Scientist: A valine in one strand of the target offers both its backbone and its side chain to the CDR3 loop of our nanobody. The target is an MD-2-related lipid-recognition domain-containing protein from Rhipicephalinae ticks.

Its sequence is: MFPQFYTGGDFKEVRVNPCTQLPCNFERGKSVGIEVDFTPEANFDRLQATFKGELTPGTWLPLPGFKKNACAKSGLECPLEAGKQYTFSKQISVLPSFPTLEIKAEVRLKAGNGTTIFCFYVPVKIV

The starting nanobody is: QVQLVESGGGLVQPGGSLRLSCAASGFTSSSFAMGWFRQDPGKEREFVAALLWSDGTAAYADSVKGRFTISRDNAKNTLYLQMNNPKPEDTAVYYCARTAFNVISRGAEFYQYWGQGTQVTVSS

How do they meet?

Colleague: That valine, Val14, forms backbone hydrogen bonds with binder Ala100 and Asn102 and touches binder Phe101. Further along, binder Ile104 pairs with the backbone of the target loop at Thr20 and Leu22. Numbering runs sequentially along each chain, without an antibody scheme. Every structure here, and every gain or loss, is a computational estimate rather than a measurement.

Scientist: With the starting design as the baseline, what does Ser29Leu/Leu52Trp/Phe110Met do?

Colleague: It ranks far worse. In the baseline, Ser29 hydrogen-bonds to target Glu13, Leu52 touches target Thr20, and Phe110 lies against target Phe5, Leu22 and Pro123. A leucine side chain cannot hydrogen-bond, but the design has no reliable pose, and no single mutation can be blamed.

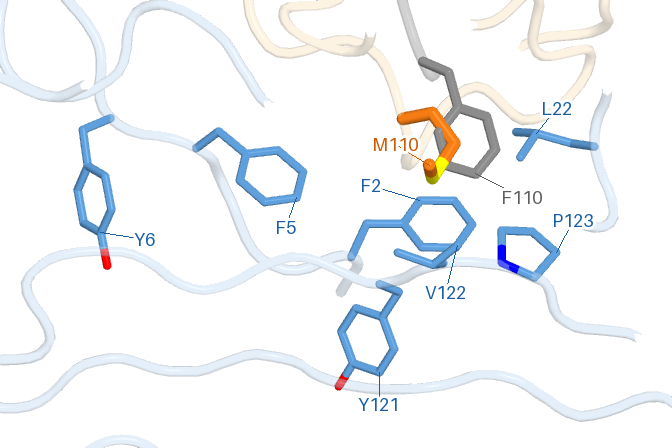
Phe110Met near target Phe5, Leu22 and Pro123, with the old side chain gray, the new one orange and target residues blue. These views use one predicted model apiece and draw its polar contacts as dashes; the text counts only contacts that most of the models share.

Scientist: How about Leu52Arg/Ile104Arg/Arg106Val/Phe110Val?

Colleague: That ranks far worse too, with no dependable placement. Arginines replace hydrophobic residues beside target Thr20 and Gln21, and valine replaces the ring at 110, so lost nonpolar contact may contribute. Binder Arg106 only grazes target Gln21 to begin with.

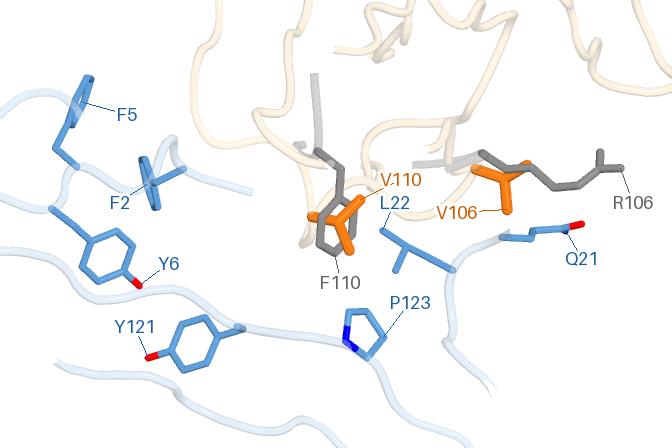
Phe110Val and Arg106Val with target Phe5, Gln21, Leu22 and Pro123.

Scientist: And Leu52Gln/Arg106Thr/Glu109Met?

Colleague: Again the ranking is far worse and the pose uncertain. Binder Arg106 and Glu109 hardly reach the target, leaving Leu52, against target Thr20, as the clearest contact altered. Polar glutamine may suit that spot poorly, though its effect is not isolated.

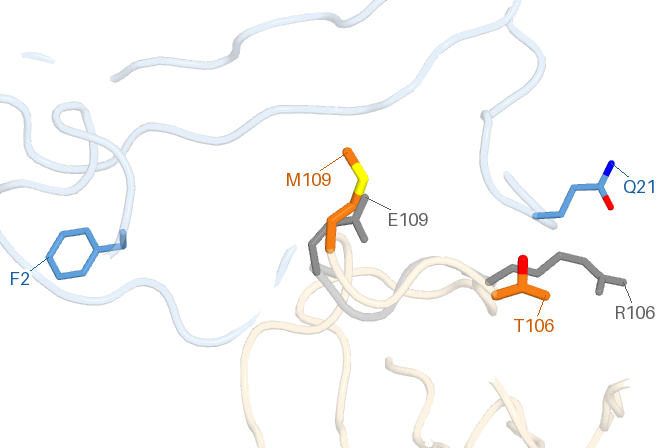
Glu109Met and Arg106Thr with target Phe2 and Gln21.

Scientist: What happens with Phe110Tyr alone?

Colleague: The design ranks far worse. The mutation only adds a hydroxyl to the ring lying against target Phe5, Leu22 and Pro123. A buried hydroxyl needs a partner and may lack one in this baseline, but there is no trustworthy pose to check.

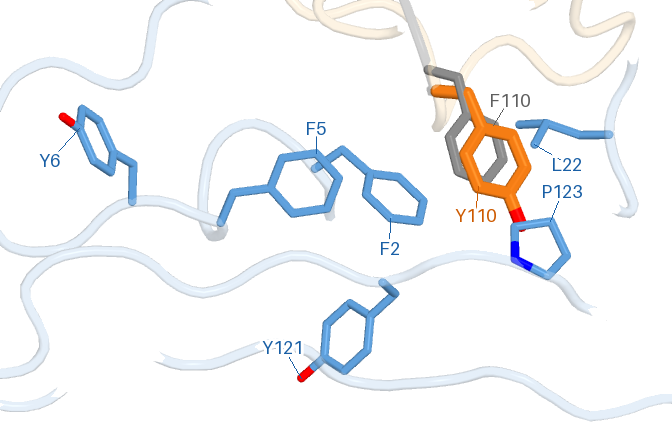
Phe110Tyr among target Phe5, Leu22, Tyr121 and Pro123.

Scientist: Where does Phe101Glu/Asn102Glu/Tyr111Asn/Gln112Phe land?

Colleague: It ranks worse, without a settled pose. Baseline Phe101 sits among target Phe5, Val14, Phe120 and Val122, presumably a poor place for a charge. Binder Asn102 hydrogen-bonds to target Asn17 and the Val16 backbone, and glutamate lacks its donor group. Of the other two, Gln112 touches target Tyr6 and Tyr111 has no lasting contact.

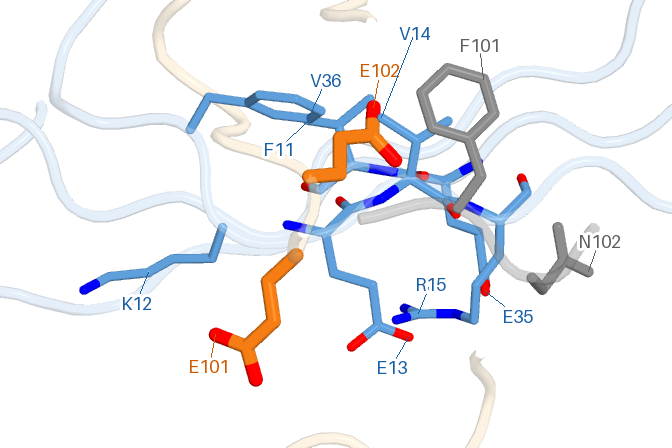
Phe101Glu and Asn102Glu, laid onto the baseline pose, with target Glu13, Val14 and Arg15.

Scientist: What about Ala33Gly/Gly107Leu/Ala108Ser/Gln112Leu?

Colleague: This one ranks far worse and cannot be placed reliably. Only Gln112 has a steady baseline contact, with target Tyr6. Adding and removing glycines could alter loop shape, but the contacts explain little.

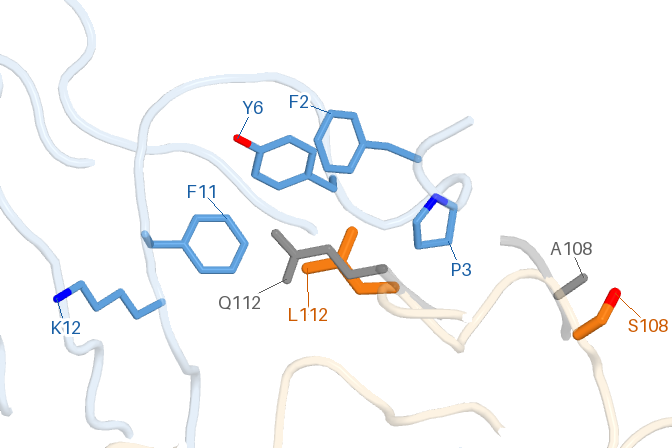
Gln112Leu and Ala108Ser with target Phe2, Tyr6 and Phe11.

Scientist: And Phe101Leu by itself?

Colleague: It ranks worse. Leucine remains hydrophobic but is smaller, so with its neighbours unchanged it may underfill the patch around target Phe5, Val14 and Phe120. The pose is too uncertain to confirm that.

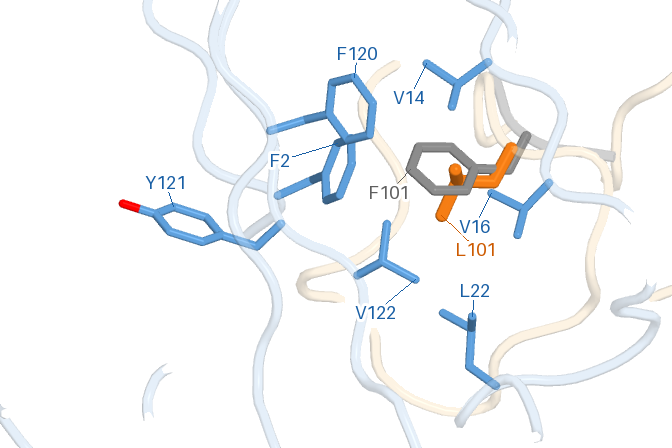
Phe101Leu with target Val14, Leu22, Phe120 and Val122.

Scientist: What does Ala100Val do?

Colleague: It makes the design rank far worse, with no clear pose. Ala100 meets target Val14 through its backbone. A branched side chain might disturb that pairing in this version of the loop, with bulky Phe101 next door.

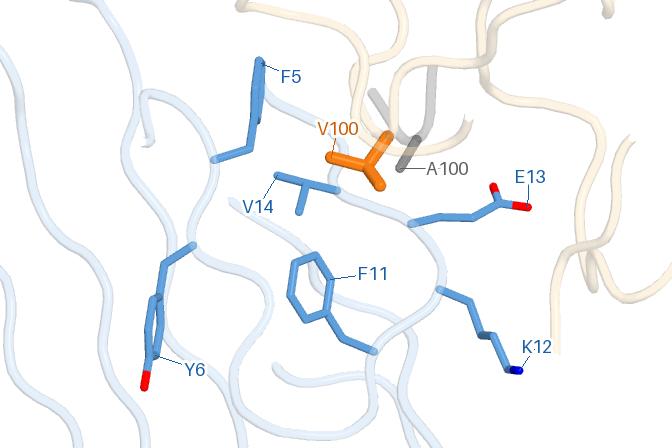
Ala100Val with target Phe5, Phe11, Lys12 and Val14.

Scientist: How does Ser31Asn fare?

Colleague: It ranks better and becomes the baseline. In CDR1, Ser31 rests against target Arg15. Asparagine keeps that contact and also touches and hydrogen-bonds to target Glu13. Its longer polar side chain probably suits this charged face of the strand.

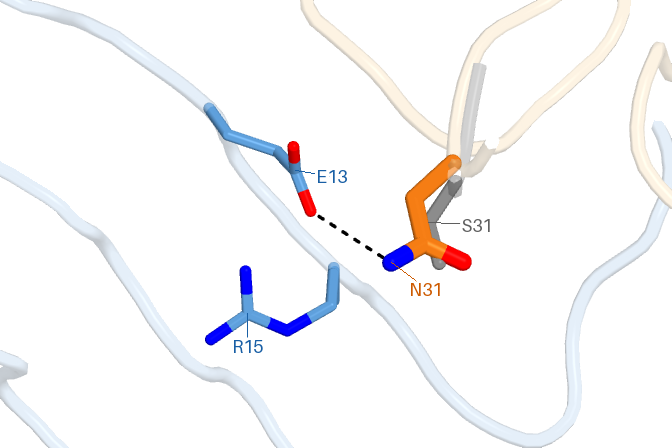
Ser31Asn with target Glu13 and Arg15.

Scientist: From there, what about Ala100Trp/Asn102Gln/Glu109Phe?

Colleague: The result ranks far worse and has no reliable placement. Binder Ala100 and Asn102 both pair with target Val14, while Glu109 has no steady contact. Tryptophan may crowd the pairing, and glutamine may carry its amide past target Val16 and Asn17.

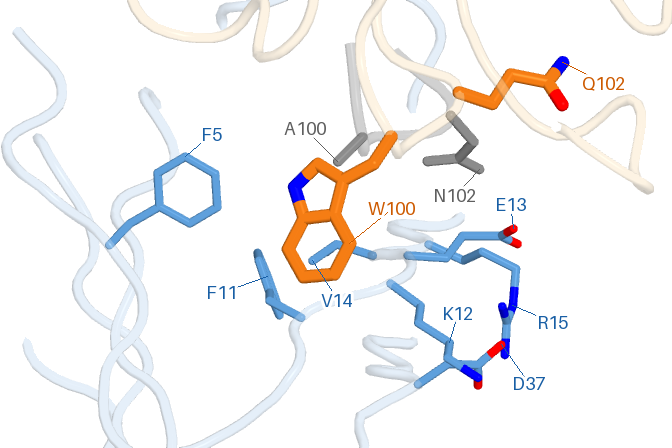
Asn102Gln and Ala100Trp, laid onto the baseline pose, with target Phe11, Val14 and Arg15.

Scientist: And Ser29Met/Glu109Tyr/Phe110Ile/Gln112Val?

Colleague: It also ranks far worse, its pose unresolved. Methionine lacks the hydroxyl Ser29 can offer target Glu13, and isoleucine replaces the ring against target Leu22. Either could matter more than the mutations at 109 and 112, which have little or no baseline contact.

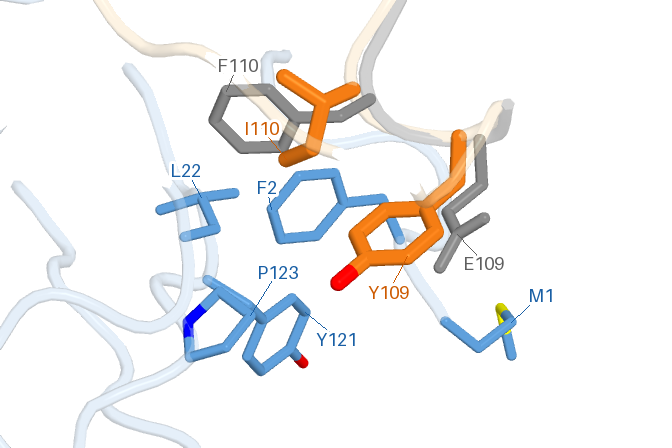
Glu109Tyr and Phe110Ile, laid onto the baseline pose, with target Phe2, Leu22 and Pro123.

Scientist: What comes of Ala100Met?

Colleague: A far worse ranking, and no dependable pose. Methionine is flexible and unbranched, so branching alone cannot be the difficulty. This loop may have little room for extra bulk where it pairs with target Val14.

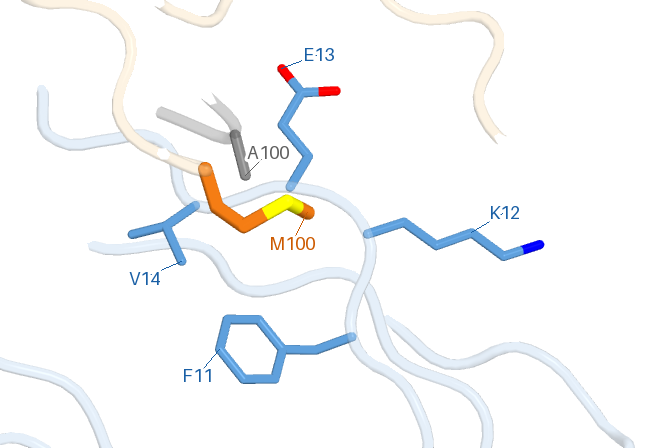
Ala100Met with target Phe11, Lys12, Glu13 and Val14.

Scientist: And Ala100Ile?

Colleague: It ranks far worse. Isoleucine keeps the backbone bond and adds contacts with target Phe5, Phe11, Val14 and Phe120, but the pose shifts. Binder Phe101 leaves target Phe120 for Leu22, Val122 and Pro123. Binder Asn102 loses its backbone bond to target Val14, and binder Leu52 parts from target Thr20. Ile100 and Phe101 seem to compete for space.

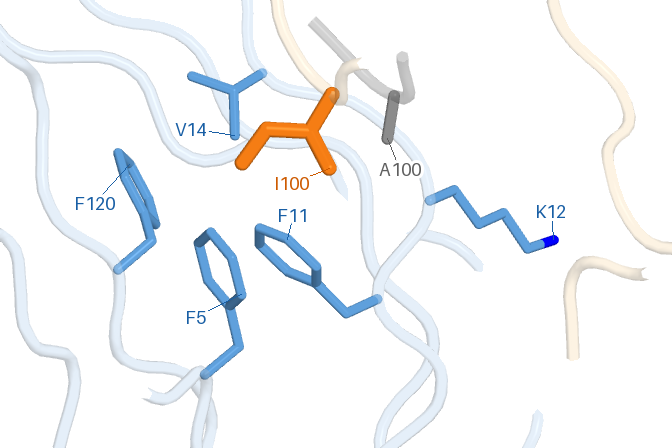
Ala100Ile with target Phe5, Phe11, Val14 and Phe120.

Scientist: What does Ala100Ile/Phe101Leu/Arg106Thr give?

Colleague: A design that ranks better, so all three mutations enter the baseline. Ile100 keeps the bond to target Val14 and gains contact with target Phe11 and Lys12. Leu101 touches target Val14 and Leu22, giving up the ring's contacts with Phe5 and Phe120. Thr106, like arginine, only brushes target Gln21. The first two mutations each rank worse alone, which suggests that shrinking 101 makes room for enlarging 100, although Thr106 may contribute.

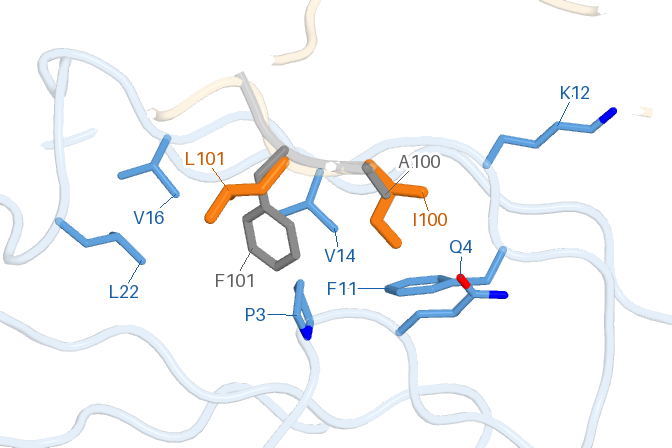
Ala100Ile and Phe101Leu with target Phe11, Lys12, Val14 and Leu22.

Scientist: How about Asp55Ser/Thr99Ser/Gly107Leu/Phe110Tyr?

Colleague: It ranks better and is carried forward whole. Tyr110 retains the ring contacts with target Leu22 and Pro123 and adds a hydrogen bond to the backbone of target Tyr121, while binder Leu101 loses touch with Leu22. Positions 55, 99 and 107 have no steady target contact before or after. Since Phe110Tyr alone ranks far worse in the starting design, tyrosine's fit probably depends on mutations made here or earlier.

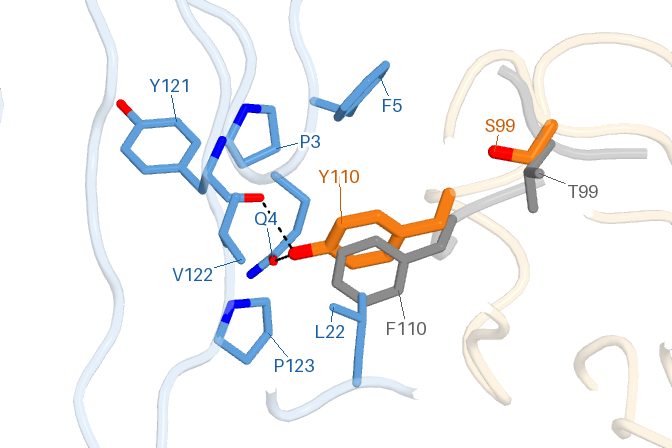
Phe110Tyr and Thr99Ser with target Phe5, Leu22, Tyr121 and Pro123.

Scientist: And Ser29Asn/Ile104Asn/Glu109Leu?

Colleague: That ranks far worse, and the contacts do not explain why. Asn29 still bonds to target Glu13, and Asn104 keeps the contacts with target Thr20, Gln21 and Leu22. Binder Leu109 even gains target Phe2, and binder Leu101 regains target Leu22.

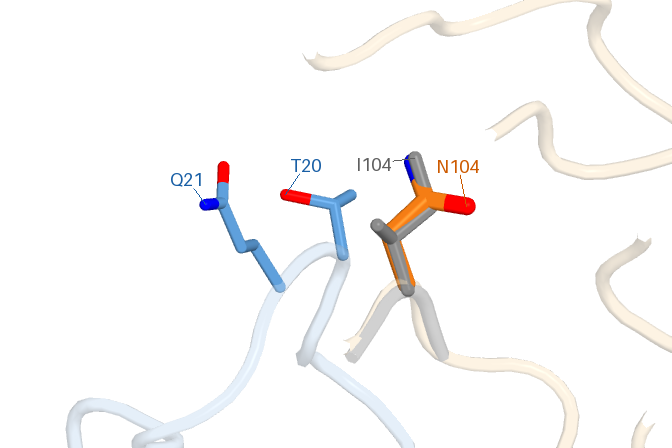
Ile104Asn with target Thr20 and Gln21.

Scientist: Which design is best overall?

Colleague: The one carrying Ser31Asn/Asp55Ser/Thr99Ser/Ala100Ile/Phe101Leu/Arg106Thr/Gly107Leu/Phe110Tyr. It ranks far better than the start, and its interface is predicted with confidence.

Its sequence is: QVQLVESGGGLVQPGGSLRLSCAASGFTSSNFAMGWFRQDPGKEREFVAALLWSSGTAAYADSVKGRFTISRDNAKNTLYLQMNNPKPEDTAVYYCARSILNVISTLAEYYQYWGQGTQVTVSS

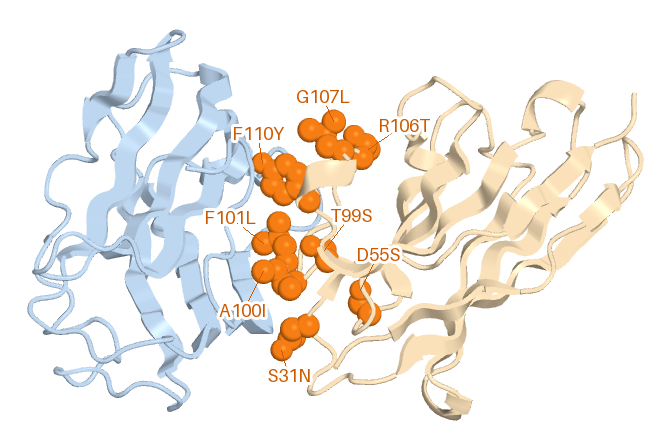
The whole final complex, with the target pale blue, the binder pale orange and side chains that differ from the start as orange spheres.

Scientist: So what does this target want from a binder?

Colleague: The predictions favor a CDR3 whose backbone pairs with target Val14 through positions 100 and 102, and with target Thr20 and Leu22 through 104. Binder Ile100 and Leu101 work together against the hydrophobic surface around Val14, while Asn102 supplies a short amide for target Val16 and Asn17. Binder Leu52, Val103 and Ile104 present nonpolar side chains to the target loop, with small Ser105 alongside. Position 110 favors an aromatic ring against target Leu22 and Pro123, with tyrosine fitting where it can reach the target Tyr121 backbone. In CDR1, polar Ser29 and Asn31 meet target Glu13.

The predictions disfavor enlarging 100 while Phe101 remains, or shrinking 101 alone. Removing the ring at 110, lengthening 102, and putting polar or charged residues at 52, 101 or 104 also look unfavorable, though that evidence comes only from combined mutations.